# Substitutions in a nanobody against an acetyltransferase

The target was an acetyltransferase from a Verrucomicrobiota bacterium, possibly one domain of it.

Target sequence: MLCPGISISVDITIGDFSMIGPNTTIGHDVSIGEWNTLCAQCDLTGHVVVGDSVFMGSRVSVIPSKKIGNKSIVGAGALVVSNVPEGCTVAGNPARVI

Starting nanobody, numbered sequentially along the chain: QVQLQESGGGLVQAGGSLRLSCAASGQTSSIIRGGWFRQAPGKEREFVALIVIVFDSTYYADSVQGRFTISRDNAETTVYLQMNSLKPEDTAVYYCAALVILAGRHPPADVYWGQGTQVTVSS

Modelled complex:
Amino acid sequence: MLCPGISISVDITIGDFSMIGPNTTIGHDVSIGEWNTLCAQCDLTGHVVVGDSVFMGSRVSVIPSKKIGNKSIVGAGALVVSNVPEGCTVAGNPARVI
Amino acid sequence: QVQLQESGGGLVQAGGSLRLSCAASGQTSSIIRGGWFRQAPGKEREFVALIVIVFDSTYYADSVQGRFTISRDNAETTVYLQMNSLKPEDTAVYYCAALVILAGRHPPADVYWGQGTQVTVSS
């Protein structure tokens, strides 16, 4: 389920029931699991791993090779510079568990 | 917390119809997607239909497209699956599922499942 304006690089995996909002950029070798909701204008850089059942607000940026744990929320506008633990809510720039 | 309860299953002749209901209780305003899945004996659970609540958008597995319709009633927080032109191959336990997003709970995002309702289609 991919919205208009999504930019997708090579070697991408996207699991079932994941929705990706418009104008989101997905870098090379990104893996996105199942049941995810990524809102508009997110930027997932190379080798990012998104687990299952993750919610990302609009304008989230994730630096390379970071893992977003299952069942987490990433608040709108967050800059993710560290792995996000499973079941956590992170927000801000830089993103912190809240 | 969200709890899901299916109803409406039963035995029906091939070519017949059934309507499944999935009643949600608890923090139901946190549900952002509803869906139906099914599992026949000895097989993996498979996707049937999905509704995205905010956009009222519907999606179907190829095997049920044109025969099944997913819908919802906002006032009652119930998701329906209208199943027409039933075939023996549709025999399975049908499960409803809900994707729940609620900041402040742990975990803040998760998929919840009902206990299932049996649908048996005889030839």
């Amino acid at each position: 389920m991919l919205c208009p304006g999504i930019s997708i690089s090579v070697d991408i995996t996207i699991g079932d029931f994941s929705m990706i909002g418009p104008n989101t950029t997905i870098g090379h070798d990104v893996s996105i699991g199942e049941w995810n909701t990524l809102c508009a204008q997110c930027d997932l850089t190379g080798h990012v791993v998104v687990g299952d059942s993750v919610f990302m607000g609009s304008r989230v940026s994730v630096i390379p090779s970071k893992k977003i744990g299952n069942k987490s929320i990433v608040g709108a506008g967050a800059l993710v510079v560290s792995n996000v633990p499973e079941g956590c809510t992170v927000a801000g720039n830089p993103a912190r568990v809240i | 917390q969200v709890q899901l309860q299916e109803s409406g299953g039963g035995l029906v002749q091939a070519g017949g119809s059934l309507r499944l209901s999935c009643a949600a209780s608890g923090q139901t305003s946190s549900i952002i997607r509803g869906g139906w899945f099914r599992q026949a004996p000895g097989k993996e659970r498979e996707f049937v239909a999905l509704i995205v609540i905010v956009f009222d958008s519907t999606y179907y597995a190829d095997s049920v497209q044109g025969r099944f319709t997913i819908s919802r009633d906002n006032a009652e927080t119930t998701v329906y699956l209208q199943m027409n032109s039933l075939k023996p191959e549709d025999t399975a336990v049908y499960y409803c599922a809900a994707l729940v997003i609620l900041a402040g709970r742990h975990p803040p995002a998760d998929v919840y499942w009902g206990q299932g309702t049996q649908v048996t289609v005889s030839s």

All structures and binding effects described here came from computation rather than measurement.

1. I32->L changed a CDR1 residue of the binder that only grazed target T37. There was reason to expect much weaker binding than with the starting design, which remained the reference. The variant could not be placed reliably on the target, leaving the cost of so small a change unexplained.

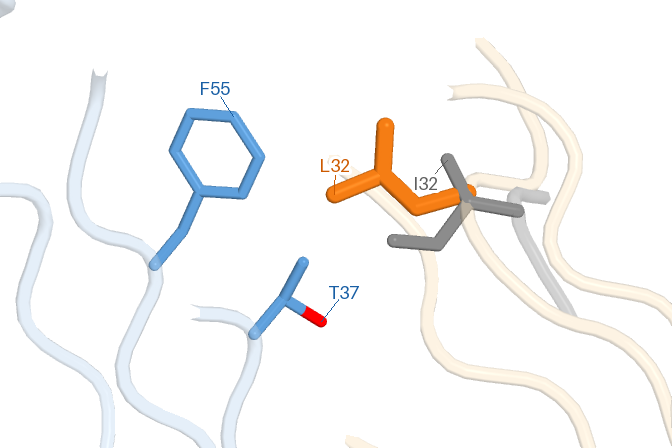
I32->L near target T37 and F55, with the old side chain gray, the new one orange and target residues blue. Dashes in these pictures mark polar contacts in a single prediction; a bond that most other predictions lack is treated as absent in the text.

2. P108->T replaced a CDR3 proline that lay against target K71, S72, I73 and G87. The substitution was predicted to disfavor binding. No dependable model of the complex emerged, but threonine's branched side chain may have fitted this stretch of loop poorly.

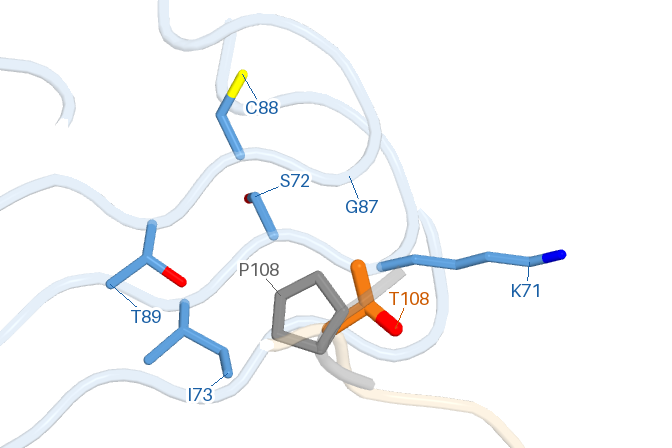
P108->T beside target K71, S72, I73 and G87.

3. L99->H altered a CDR3 leucine whose only partner was target W35. With histidine installed, the nanobody was predicted to be a superior binder, and it became the reference. H99 hydrogen-bonded to target T37 and the backbone of W35 and S53, while packing against W35, S53, V54 and F55. Its ring probably suited a site where aromatic side chains adjoined polar groups that leucine could not satisfy.

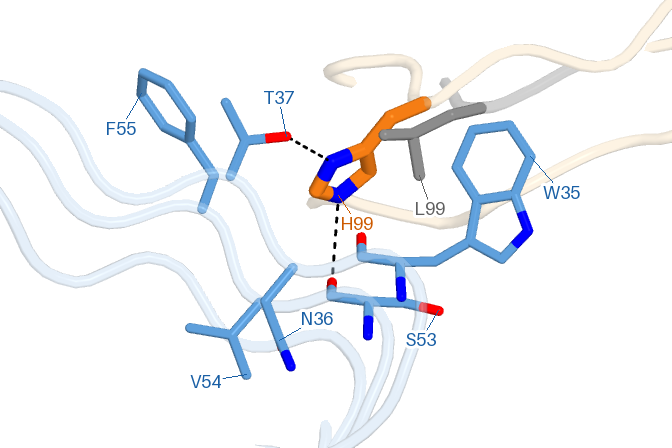
L99->H among target W35, T37, S53, V54 and F55.

4. Y59->F removed the hydroxyl from a CDR2 tyrosine resting on target M19. The change was computed to be affinity-neutral and was not kept. F59 touched target M1 instead, apparently an even trade of one methionine for another.

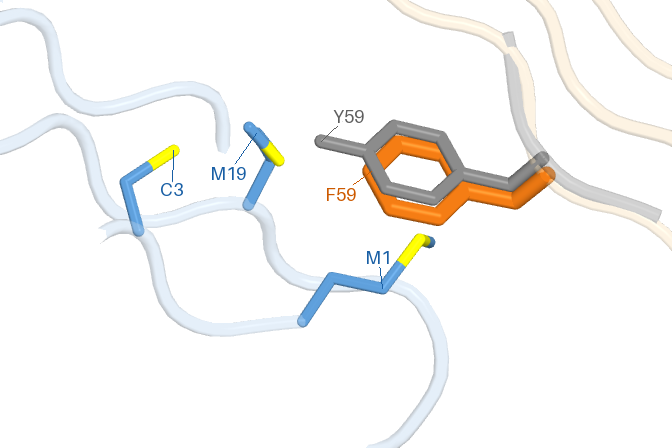
Y59->F near target M1, C3 and M19.

5. I32->R put a long, charged side chain where isoleucine now met target T37 and F55. Grafting it onto the reference greatly loosened the predicted grip. No binding geometry could be assigned with confidence; burying a charge beside the target's phenyl ring may have been costly.

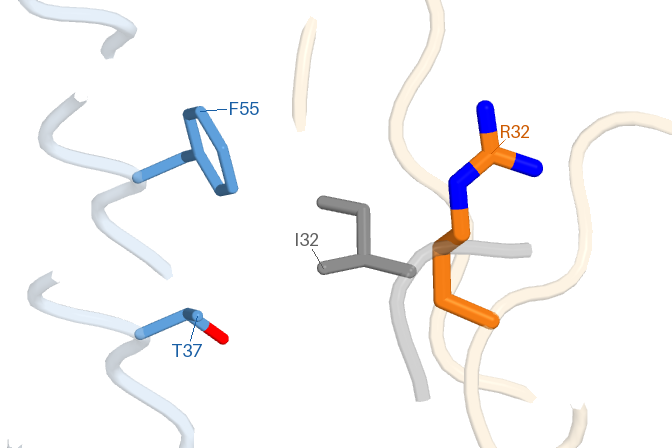
I32->R beside target T37 and F55.

6. F55->Q replaced the binder's own F55, in CDR2, which covered target G21 and C39. Binding was expected to be much weaker, and the reference stood. The modelled complex was uncertain, but a flexible amide was probably a poor substitute for a flat hydrophobic ring over these small residues.

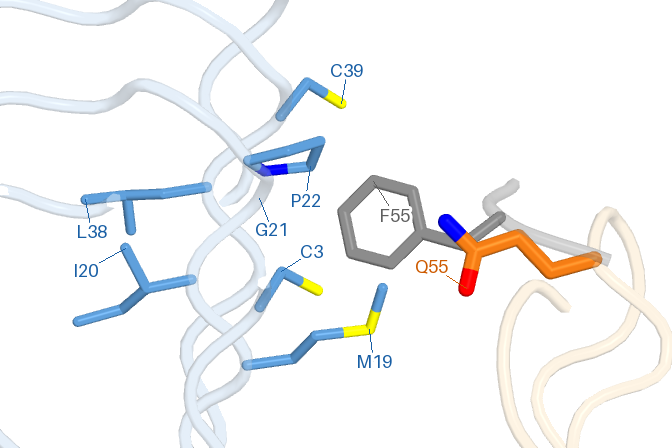
Binder F55->Q near target C3, M19, G21 and C39.

7. L50->M exchanged a CDR2 leucine in contact with target F17 for an unbranched side chain. This favored binding in the prediction and was carried forward. M50 merely brushed target W35, while binder H106 gained packing on target G87 and binder P108 lost target S72. These shifts did not clearly explain the gain.

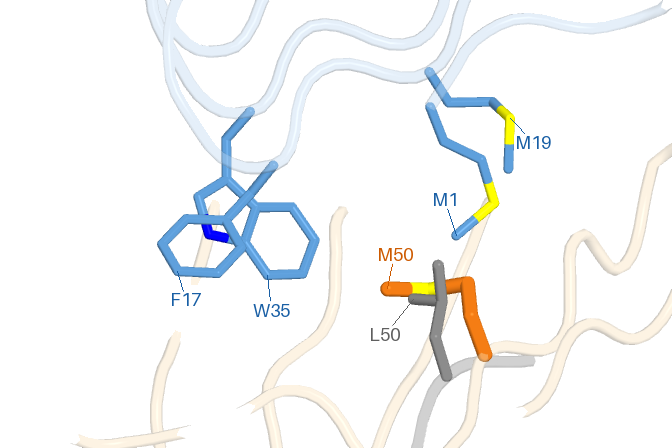
L50->M among target F17, M19 and W35.

8. A109->E introduced an acid at a CDR3 alanine that sat against target I73. The result was predicted to be a far inferior binder and was dropped. It had no reliable placement, though glutamate was plausibly too large for the site, even with the positive charge of target K71 nearby.

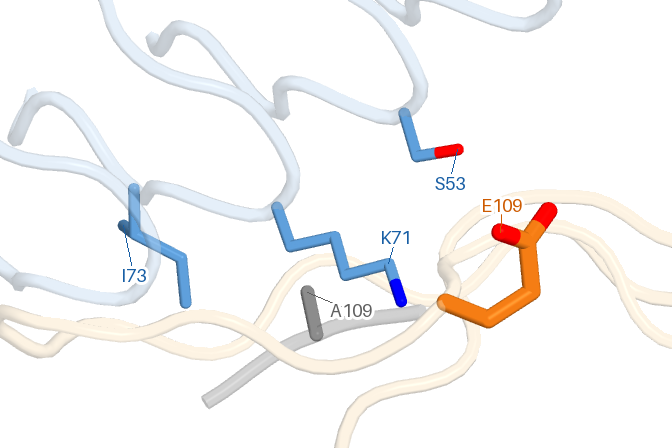
A109->E laid onto the earlier design's pose, with target S53, K71 and I73.

9. I32->S shortened the CDR1 side chain touching target T37 and F55. In the modelled complex this was an affinity-reducing change, so isoleucine stayed. S32 reached target F55 but not T37, and binder H99 and W113 lost their packing against target W35. Serine probably offered too little nonpolar surface.

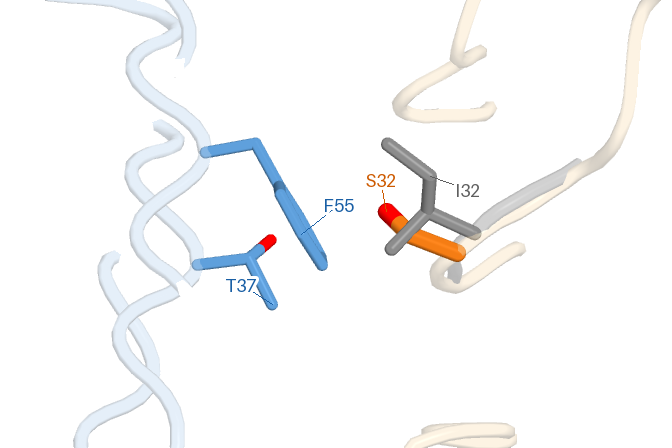
I32->S next to target T37 and F55.

10. A97->L enlarged an alanine at the base of CDR3 that contacted target W35. Adding it to the reference sharply loosened the computed hold on the target. L97 still met W35, but binder H99 lost its packing on that ring and gained packing on target T37. The extra bulk may have disturbed the histidine's fit.

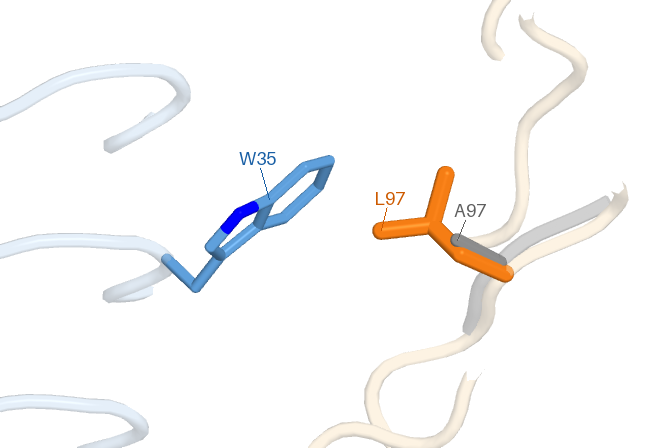
A97->L beside target W35.

11. A109->W set an indole in place of the methyl group facing target I73. There was reason to expect far weaker binding, and alanine was retained. No trustworthy arrangement of the complex was found. Taken with the glutamate result, this suggested a limit on size.

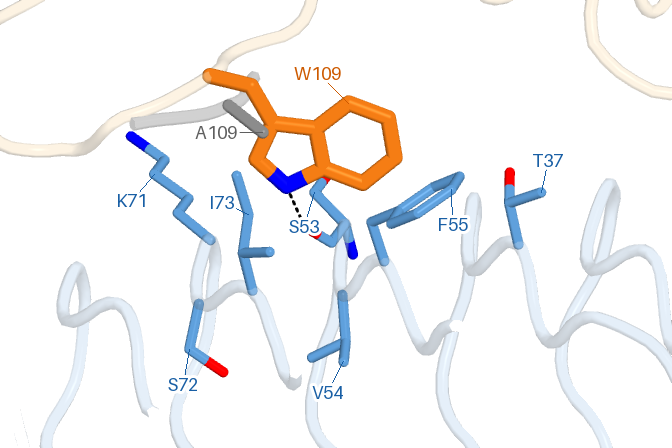
A109->W among target S53, F55, K71 and I73.

12. Y59->W widened the CDR2 ring that by now lay on target M1 and M19. Its predicted influence on binding was neutral, and tyrosine stayed. W59 kept the same partners, so these flexible methionines seemed to accept various aromatic rings about equally.

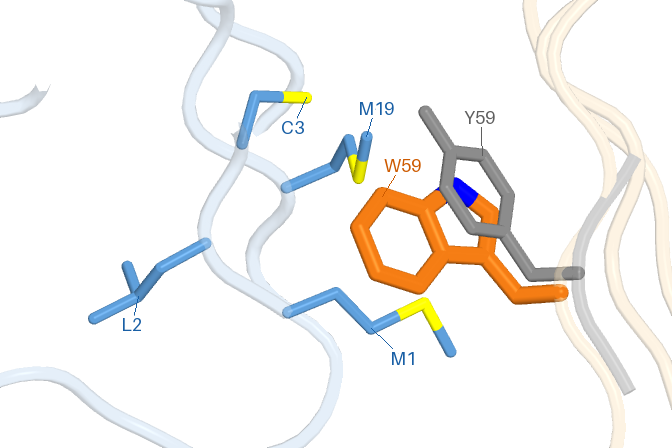
Y59->W beside target M1 and M19.

13. R33->Q removed the charge from a CDR1 residue that hydrogen-bonded to target T37 and the backbone of F17 and N36, and leaned on M19 and W35. With glutamine in place, the nanobody was modelled as a better binder and became the reference. Q33 kept the packing but only the hydrogen bond to F17. Elsewhere, binder M50 gained target F17 and binder F55 gained target I20. A shorter, neutral residue may have been cheaper to bury and let its neighbors settle closer.

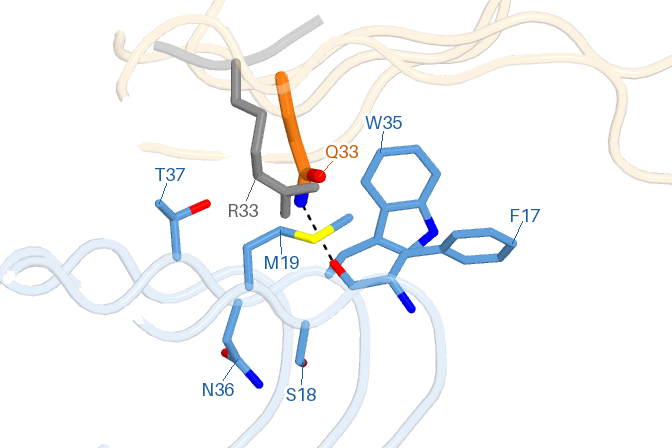
R33->Q among target F17, M19, W35, N36 and T37.

14. I32->L repeated the substitution of trial 1, now with the isoleucine against target T37 and F55. This time it was predicted to enhance affinity, and it was kept. L32 had the same partners, but binder Q33 gained hydrogen bonds to target T37 and the N36 backbone, and binder H99 also reached N36. Leucine's shape apparently helped only in the remodelled surroundings, although no trial isolated which earlier substitution made the difference.

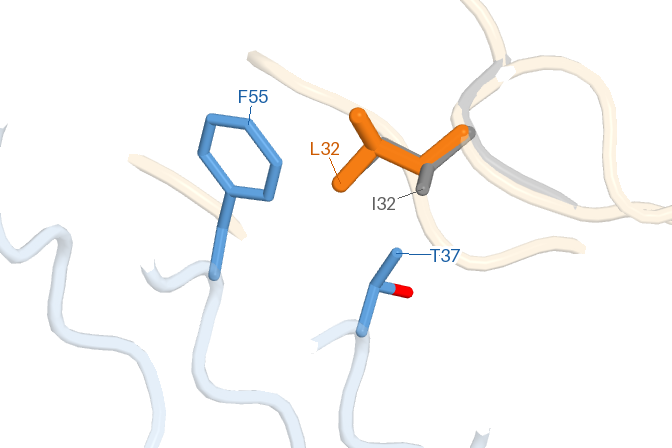
I32->L in trial 14, with target T37 and F55.

15. A109->Q placed a longer, uncharged side chain at the alanine touching target I73. Grafted onto the reference, it greatly weakened the predicted grip. Q109 kept I73 and hydrogen-bonded to the backbone of target S53 and S72. However, binder L32 lost target T37, and binder Q33 and H99 lost target N36. Making room for glutamine probably disturbed the core by more than the new bonds repaid.

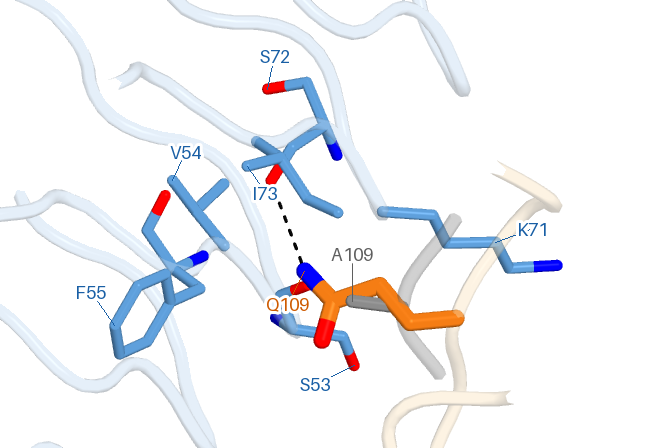
A109->Q near target S53, S72 and I73.

16. I101->V trimmed a CDR3 side chain spanning target F55 and I73. Binding was expected to be neither stronger nor weaker, and the reference was unchanged. V101 touched only target F55, suggesting that the reach to I73 added little.

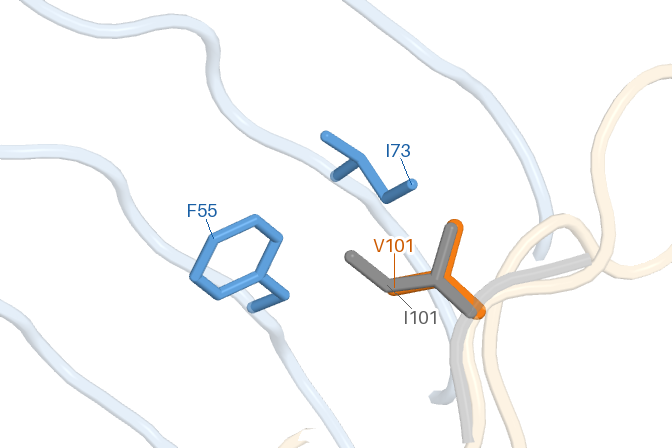
I101->V beside target F55 and I73.

17. P108->N replaced the proline then resting on target S72, I73 and G87. It had a neutral computed effect on binding and was not adopted. N108 retained only G87, and binder H106 lost its hydrogen bond to that residue. Meanwhile, the backbone of binder P107 bonded to target T89, and that of binder A109 to the target K71 backbone. The loop seemingly traded packing for hydrogen bonds. The contrast with threonine could reflect either side-chain shape or the changed reference.

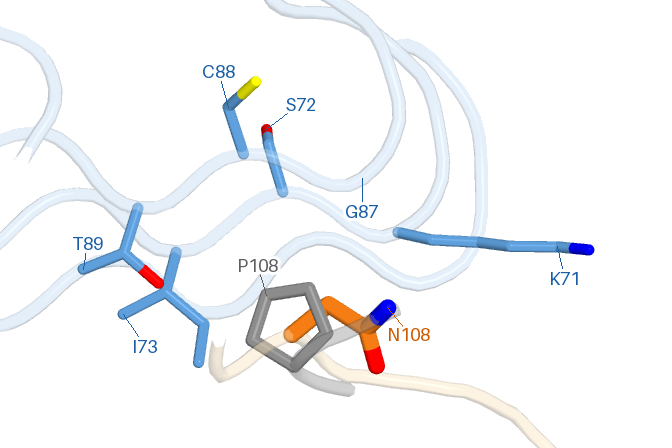
P108->N near target K71, S72, I73, G87 and T89.

The best design came from trial 14 and carried I32->L + R33->Q + L50->M + L99->H. It was predicted to bind far better than the starting nanobody, with a confidently modelled interface.

Final sequence: QVQLQESGGGLVQAGGSLRLSCAASGQTSSILQGGWFRQAPGKEREFVAMIVIVFDSTYYADSVQGRFTISRDNAETTVYLQMNSLKPEDTAVYYCAAHVILAGRHPPADVYWGQGTQVTVSS

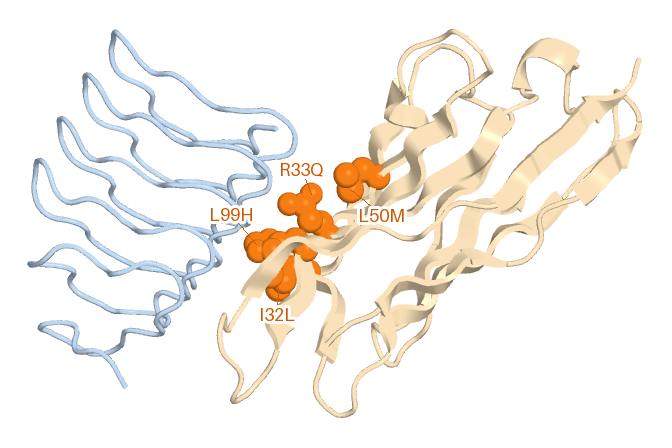
The final complex, with the target pale blue, the binder pale orange and side chains that differ from the start as orange spheres.

Against this target, the predictions favored a binder with hydrophobic packing around a small polar core. That core was H99 and Q33, whose ring and amide hydrogen-bonded to target T37 and nearby backbone. Beside them, binder position 32 did best with a medium-sized aliphatic residue against target T37 and F55, leucine being preferred only in the later background. In CDR2, the predictions favored phenylalanine at 55 over target G21 and C39, and methionine at 50 against target F17 and W35, which the binder's framework F37 also contacted. Binder position 59 accepted each aromatic tried, 101 tolerated valine, and 108 tolerated asparagine.

The predictions argued against arginine or serine at binder position 32, glutamine at 55 and, in the starting background, threonine at 108. They also strongly favored keeping alanine at 97 and 109, where every larger residue tried fared far worse, even one that made new hydrogen bonds.